A nanobody against a TonB C-terminal domain from Nitrospira

The target, from a Nitrospira TonB C-terminal domain-containing protein, has the sequence: MNHPAIARTIPSRPDYGWLKDLLKRRIMSLQAYPRLARMQGWEGIVVVRATIKNDGSLLDAVVTESSGYASLDEDALKLMQRACPIRLQHDLGQSHIEVLIPVHYRLE

The starting binder, a nanobody, has the sequence: QVQLVESGGGLVQTGDSLRLSCAASGRIFSTYGSGWFRQAPGKERELVAAIIGSLGTTYYADFAKGRFTISRDNAKNMLYLRMSSLKPEDTAVYYCAALKRLRLTLREENFDYWGQGTQVTVSS

The two are predicted to dock like this:
């Protein structure tokens, strides 16, 4: 009842791995390499912080880590906007949440 | 740190035009986003216009559409607001503001850098 119960009852943040995976898959299915970036050989990773509402719509998106190229960063934001609304498989447990989504740009 | 300095405000008459300028101490306008806000006495500060991203997509408040034009000169680190057909209700302090990060929403609390403002007064 004392110490172990308190430690066990401290709520961990819900695991939104399923939401991150869903968004990543949706983004990969929609992604196309920006023409200028492909022509210039630009590559990188854009980290987007997405704020997702309980109905799956996108409330906001912020580039928190730039690829170093404006064209890639802007594409990643547009891509996140196109990926939503997303069909949620589970209740978020709150009105909205923030998730960090890496968007990869690599020329094969 | 980035400094923004507005200029071009003043007293004008109804129907006049006026161009506001904002000088930045660094390259802030070409990459993320910037805009103009205004605050009339006793009112909340409101977005007037914004220009976002490398392509320069523009957004206008309903009251500004057709009368105001936002533009930028990336080589000179300048942001402009050309206001035409001015009305007494356009009387306000006009603020230049800029984003430190690229983002979708353009609310006042999301802008990171602010000028001190320039007064525009439109007499009847």
């Amino acid at each position: 009842m004392n110490h172990p119960a308190i430690a066990r009852t401290i709520p961990s943040r819900p695991d939104y791995g399923w939401l991150k995976d869903l968004l990543k898959r949706r983004i990969m299915s929609l992604q196309a390499y920006p023409r200028l970036a492909r022509m210039q050989g630009w590559e990188g990773i854009v980290v987007v912080r997405a704020t997702i509402k309980n109905d799956g719509s996108l409330l906001d998106a912020v580039v928190t880590e730039s690829s170093g190229y404006a064209s890639l960063d802007e594409d990643a934001l547009k891509l996140m906007q196109r990926a939503c609304p997303i069909r949620l498989q589970h209740d978020l447990g709150q009105s909205h949440i923030e998730v960090l989504i890496p968007v990869h740009y690599r020329l094969e | 740190q980035v400094q923004l300095v507005e200029s071009g405000g003043g007293l004008v008459q109804t129907g006049d035009s006026l161009r506001l300028s904002c000088a930045a101490s660094g390259r802030i306008f070409s990459t993320y986003g910037s805009g103009w806000f205004r605050q009339a006495p006793g009112k909340e500060r409101e977005l007037v216009a914004a220009i976002i991203g490398s392509l320069g997509t523009t957004y206008y408040a309903d009251f500004a559409k057709g009368r105001f034009t936002i533009s930028r000169d990336n080589a000179k680190n300048m942001l402009y607001l050309r206001m035409s057909s001015l009305k007494p209700e356009d009387t306000a302090v006009y603020y230049c503001a800029a984003l430190k990060r690229l983002r979708l929403t353009l609310r006042e609390e999301n802008f990171d850098y602010w000028g001190q403002g320039t007064q525009v007064t439109v007499s009847s």

The site combines a strand surface, including target Arg49 and Leu59 to Thr64, with the adjoining loop residue Leu58 and a helical face bearing Ala70, Asp73, Glu74, Leu77 and Gln81. The binder's CDR3 lies along the strand, with Leu102 and Leu104 pairing their backbones with target Val63 and Ala61, while CDR2 reaches target Glu74. Numbering is sequential along each chain, not an antibody scheme. All structures and binding outcomes here are computed, and none has been measured.

With Thr105 changed to Asn in CDR3, the binder is predicted to be superior. Thr105 hydrogen-bonds to target Asp60 through both side chain and backbone. Asn keeps the backbone bond and the packing, but its longer amide reaches the backbone of target Leu59 instead. Binder Leu104 also gains a backbone bond to Asp60, suggesting that the loop sits better against the strand. The edit is kept.

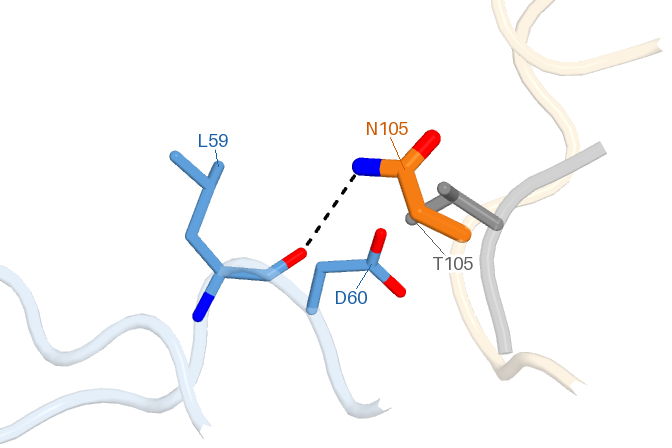
Thr105 to Asn beside target Leu59 and Asp60, with the old side chain gray, the new one orange and target residues blue. In every panel, a dashed line is a polar contact in that particular model; the discussion ignores those that don't recur across predictions.

With Tyr32 to His, Arg101 to Tyr and Arg107 to Pro, the modelled grip is far weaker than in the best design so far. Tyr101 still rests on target Val62 but lacks the arginine's hydrogen bond to the Thr64 backbone. The other two positions make no lasting target contact, and this mutant cannot apportion the loss.

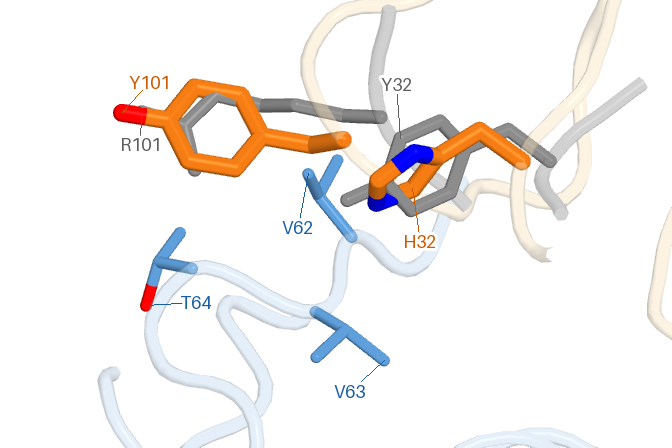
Arg101 to Tyr and Tyr32 to His, with target Val62, Val63 and Thr64.

Thr31 to Pro, in CDR1, is predicted to be affinity-neutral. The threonine lies clear of the target and the proline only grazes target Glu74, so Thr31 stays.

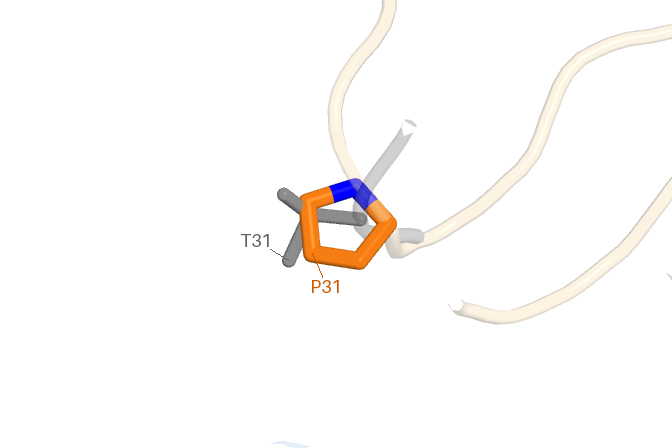
Thr31 to Pro, with no target residue near enough to draw.

The mutant with Gly53 to Val and Leu55 to Ala is expected to bind less well. Both original CDR2 residues brush target Glu74. Ala55 gains a backbone hydrogen bond to it, while Val53 loses touch. The contacts do not explain the decline, though a branched side chain may restrict a loop shape that glycine allows.

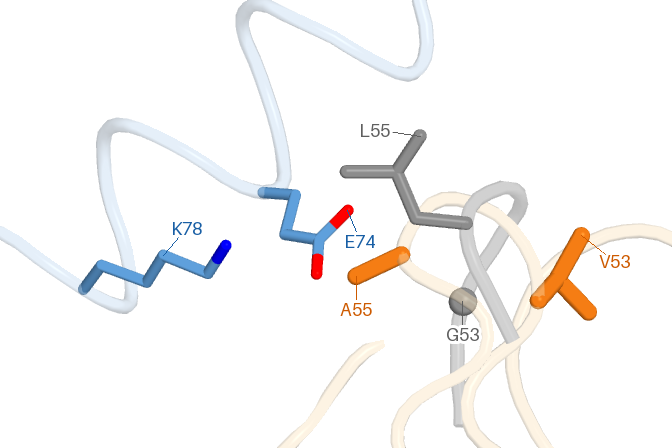
Leu55 to Ala and Gly53 to Val, with target Glu74 and Lys78.

The predicted effect of Arg103 to Asn with Asn105 to Trp is a large reduction in binding, and no reliable bound arrangement emerges. The edits remove the arginine's salt bridge to target Asp60 and the amide that reaches the Leu59 backbone. Either could matter, as could the bulk of tryptophan.

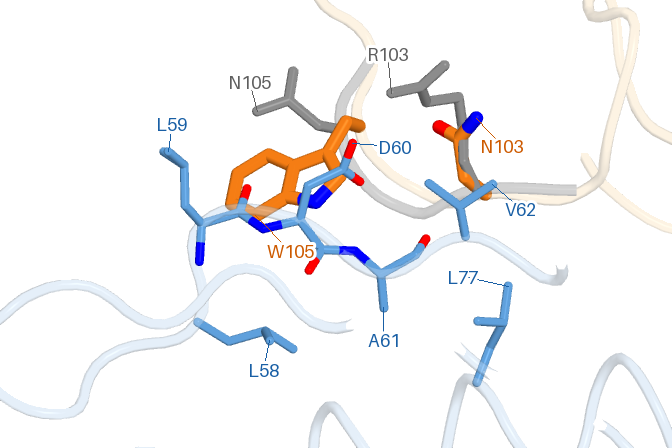
Asn105 to Trp and Arg103 to Asn laid onto the earlier design's pose, with target Leu58 to Val62 and Leu77.

Arg101 to Tyr, Asn105 to Arg and Leu106 to Val together look, in the model, like a long step backward. Tyr101 again misses the target's Thr64 backbone. Arg105 still bonds to Leu59 but leaves Asp60, despite their opposite charges. Binder Leu104 loses its own bond to Asp60 and trades packing on Leu77 for Leu58, which suggests a displaced loop. Position 106 stays off the target.

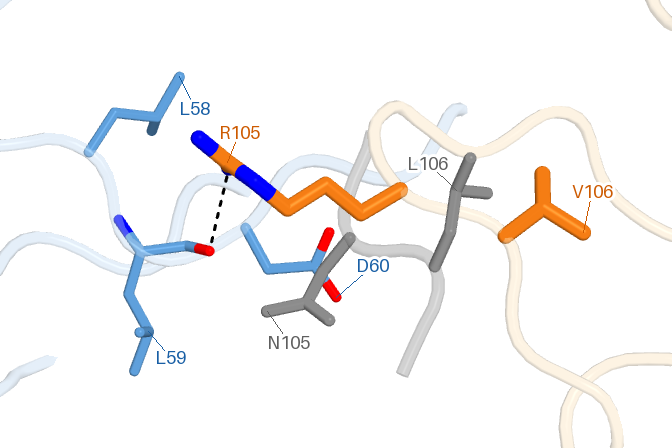
Asn105 to Arg and Leu106 to Val, with target Leu58, Leu59 and Asp60.

With Leu55 to Ser and Leu104 to Thr installed, the binder is predicted to be stronger. Ser55 turns a glancing contact with target Glu74 into a hydrogen bond. Thr104 gives up the leucine's packing on target Ala61 but keeps its backbone bonds and its contact with Leu77 and Gln81, while the new hydroxyl bonds to Asp60 and the Ala61 backbone. Both hydroxyls find polar partners, so either could account for the gain. Both edits are carried forward.

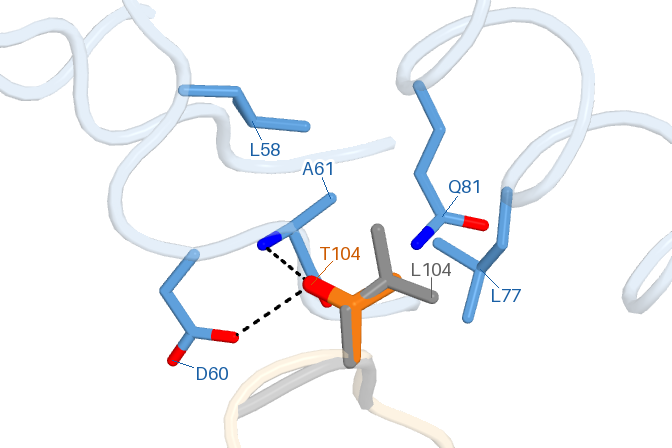
Leu104 to Thr among target Leu58, Asp60, Ala61, Leu77 and Gln81.

With Arg107 to Pro alone, the binder's predicted hold is far weaker. Neither residue makes a steady target contact, so the cause is probably indirect: proline lacks a backbone NH and restricts the chain, which could distort CDR3. This edit may also account for much of the loss in the earlier mutant containing it.

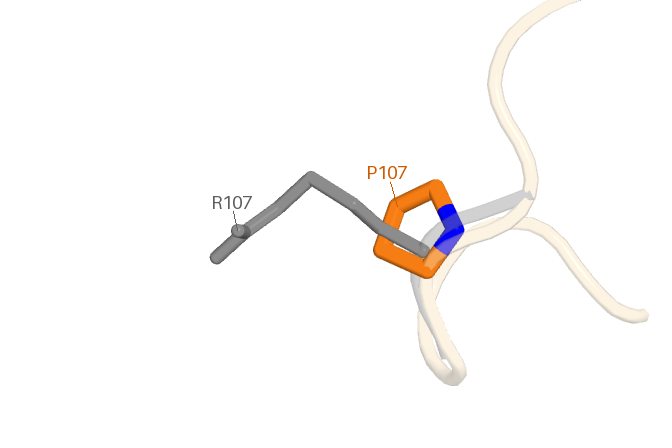
Arg107 to Pro, with no target residue near enough to draw.

Arg103 to Asn on its own is computed to be strongly affinity-reducing, and the model again finds no convincing way to seat the binder. Arg103 lies against target Val62 and forms a salt bridge with Asp60, which the short, neutral asparagine cannot do. That pairing apparently outweighs any repulsion from nearby target Arg49.

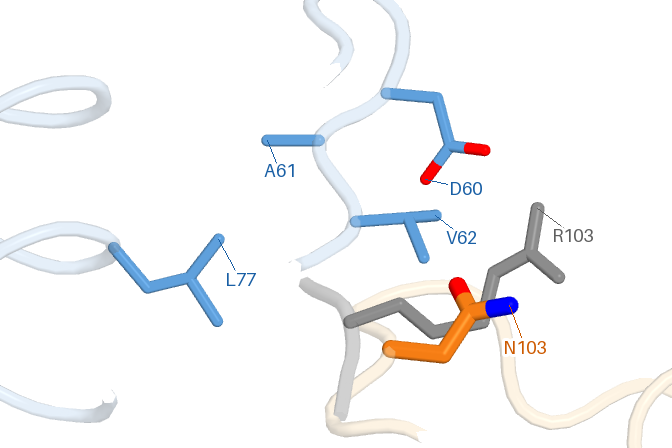
Arg103 to Asn, with target Asp60, Ala61, Val62 and Leu77.

The Ser54 to Ala mutant is expected to bind better. It loses a side-chain hydrogen bond to target Glu74 and keeps the backbone one, so the contacts alone do not explain the gain. With binder Ser55 now serving the same carboxylate, the hydroxyl at 54 may no longer repay the cost of shedding its water. Ala54 joins the best design so far.

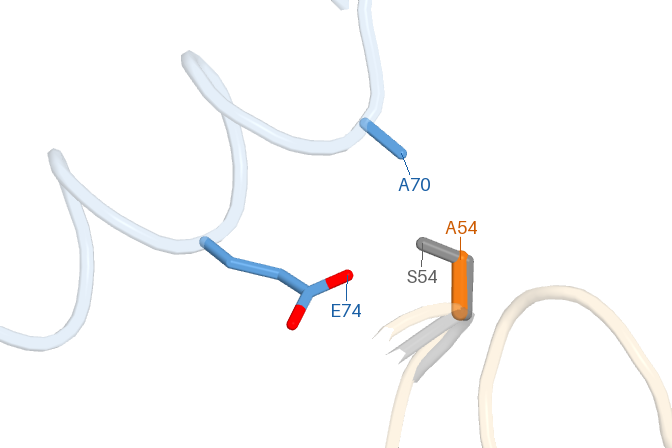
Ser54 to Ala beside target Ala70 and Glu74.

The combined effect of Thr57 to Ile, Lys100 to Arg and Glu108 to Ala is predicted to be neutral. None of these positions engages the target before or after, although binder Arg101 comes near the like-charged target Arg49. The edits are not retained.

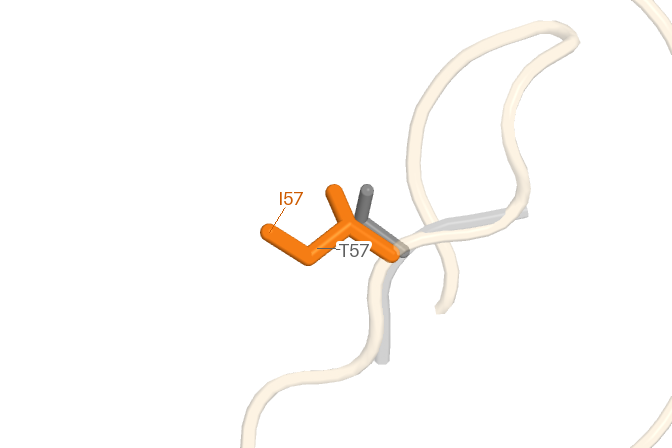
Thr57 to Ile, with no target residue near enough to draw.

Thr104 to Leu with Asn105 to Thr, a return to the starting residues, looks like a major setback in the prediction. Position 104 loses its bonds to target Asp60, its hydroxyl bond to Ala61 and its packing on Leu77. Position 105 bonds to Asp60 in place of the Leu59 backbone, and binder Arg101 again nears target Arg49. The result suggests that Thr104 and Asn105 make a well-matched pair for this strand edge.

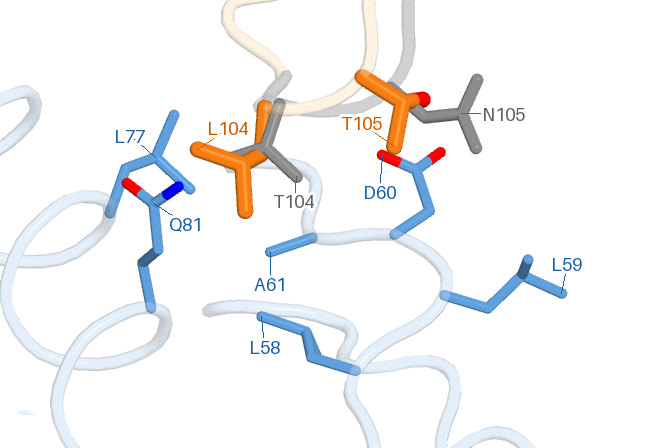
Thr104 to Leu and Asn105 to Thr, with target Leu58 to Ala61, Leu77 and Gln81.

With Ala54 to Phe, Ser55 to Gly and Asn110 to Asp installed, the binder is predicted to be far inferior. Phe54 keeps the backbone bond to target Glu74 but adds nothing, and Gly55 loses the serine's side-chain and backbone bonds to it. Asp110 puts a negative charge near target Asp60, which Asn110 only skims, and binder Thr104 loses its backbone bond there. Both acidic anchors are affected, and no single edit can be blamed.

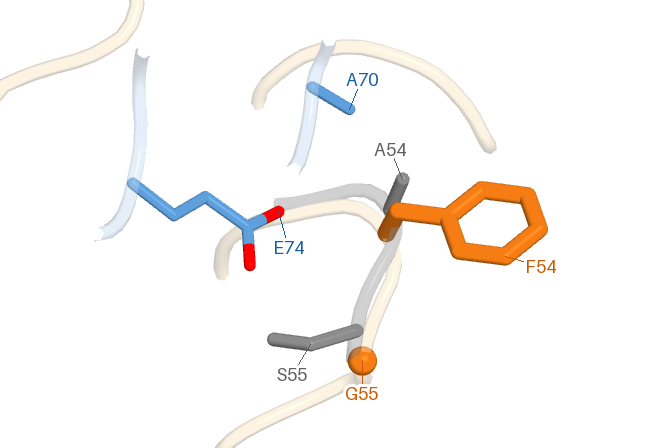
Ala54 to Phe and Ser55 to Gly, with target Ala70 and Glu74.

With Asn105 to Ile, the computed grip is much weaker. Isoleucine packs against target Leu59 and Asp60 but makes none of the asparagine's hydrogen bonds, and binder Thr104 also loses its bonds to Asp60. Hydrophobic contact appears to be a poor substitute for a polar network shared between neighbours.

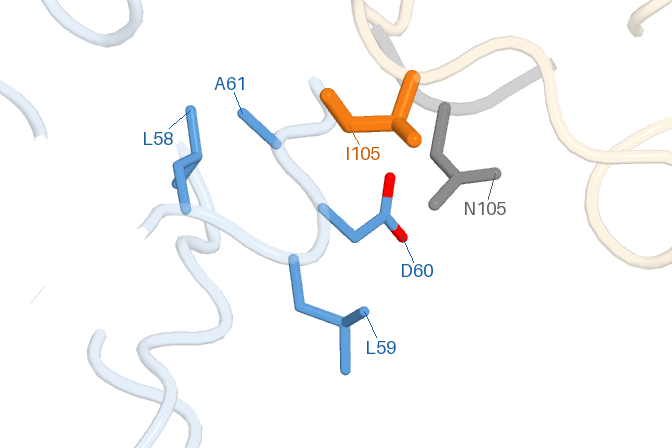
Asn105 to Ile along target Leu58, Leu59, Asp60 and Ala61.

The set Ser55 to Asp, Thr104 to Leu and Asn105 to Arg is predicted to reduce affinity sharply. Asp55 replaces hydrogen bonds to target Glu74 with a like charge. Leu104 packs more widely, reaching target Leu58 and Ala61, but forfeits the bonds to Asp60 and the hydroxyl bond to Ala61. Arg105 preserves the asparagine's bonds this time, so the other two edits are the more visible suspects.

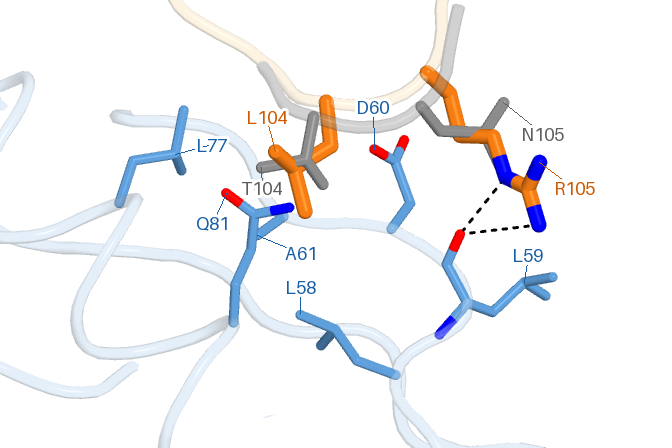
Thr104 to Leu and Asn105 to Arg, with target Leu58 to Ala61, Leu77 and Gln81.

The mutant with Gly53 to Tyr, Ser55 to Gly and Arg103 to Ser is expected to bind far worse. Tyr53 gains packing on target Glu74 and Lys78 and a hydrogen bond to Gln81, and Ser103 bonds to the Ala61 backbone. These additions seem not to offset the loss of the Asp60 salt bridge, the hold of position 55 on Glu74 and the backbone bond from binder Thr104 to Asp60.

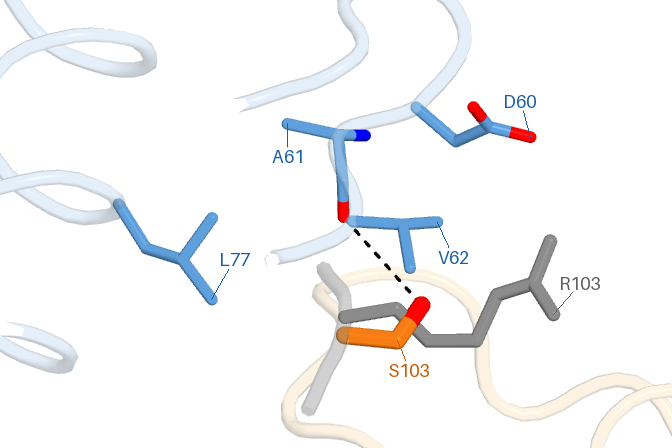
Arg103 to Ser, with target Asp60, Ala61, Val62 and Leu77.

The predicted effect of Thr31 to Pro, now made on the best design so far, is again neutral. The proline just reaches target Ala70, where threonine has no steady contact, and it is not adopted.

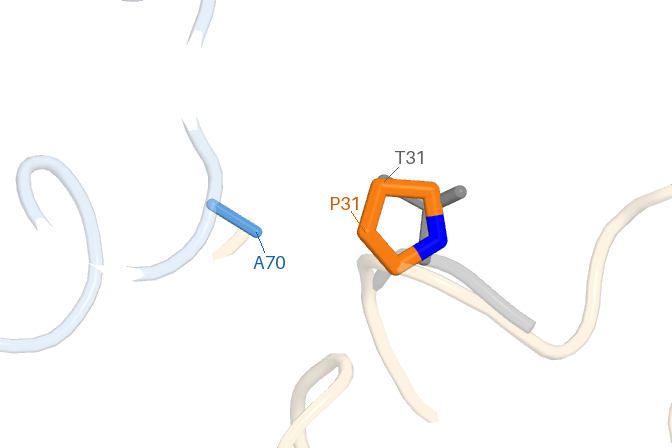
Thr31 to Pro near target Ala70.

Ile28 to Pro, Thr31 to Pro and Glu108 to Ala together look like an improvement in the model. Pro31 brushes target Ala70 and the other two stay clear of the target, so contacts offer little explanation. Pro31 is neutral alone and Ala108 appears in a neutral mutant, which hints at Pro28 or the combination, perhaps through a stiffer CDR1, but Pro28 is never tested alone. All three edits are kept.

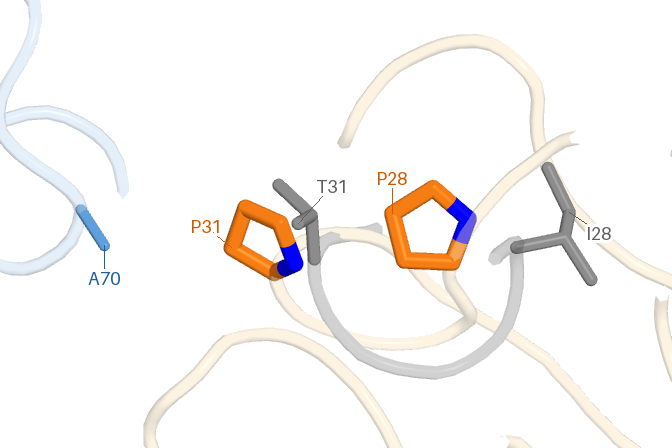
Thr31 to Pro and Ile28 to Pro, with target Ala70.

This last mutant is the best design overall, predicted to bind far better than the start and with a confidently modelled interface. It carries Pro28, Pro31, Ala54, Ser55, Thr104, Asn105 and Ala108, in the sequence: QVQLVESGGGLVQTGDSLRLSCAASGRPFSPYGSGWFRQAPGKERELVAAIIGASGTTYYADFAKGRFTISRDNAKNMLYLRMSSLKPEDTAVYYCAALKRLRTNLRAENFDYWGQGTQVTVSS

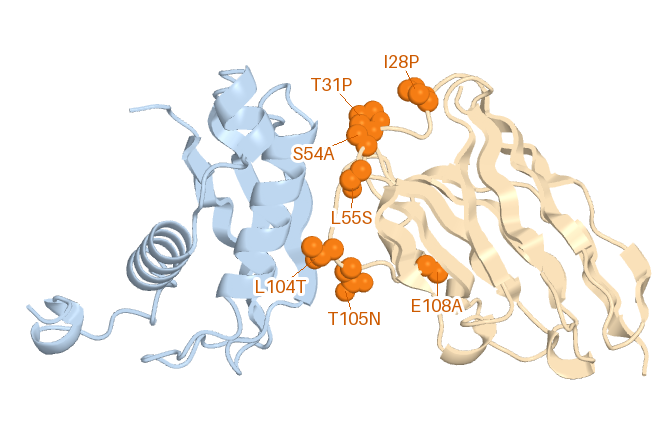
The final complex, with the target pale blue, the binder pale orange and side chains that differ from the start as orange spheres.

The predictions favor a binder whose CDR3 pairs with the target strand and surrounds Asp60 with complementary groups. That means a long, positive arginine at binder position 103, a small hydroxyl-bearing threonine at 104 and an asparagine at 105 to reach the target's Leu59 backbone. Binder Leu102, never varied, supplies hydrophobic packing between strand and helix, while Arg101 covers target Val62 and bonds to the Thr64 backbone. At target Glu74, the favored arrangement is a small alanine at binder position 54 beside a hydrogen-bonding serine at 55.

The predictions argue against losing Arg103, placing a hydrophobic side chain at 105 or putting proline at 107, although prolines are accommodated in CDR1. Less certainly, since these edits come only in combination, they disfavor acidic residues facing target Asp60 or Glu74, tyrosine at binder position 101, glycine at 55, and larger residues at 53 and 54.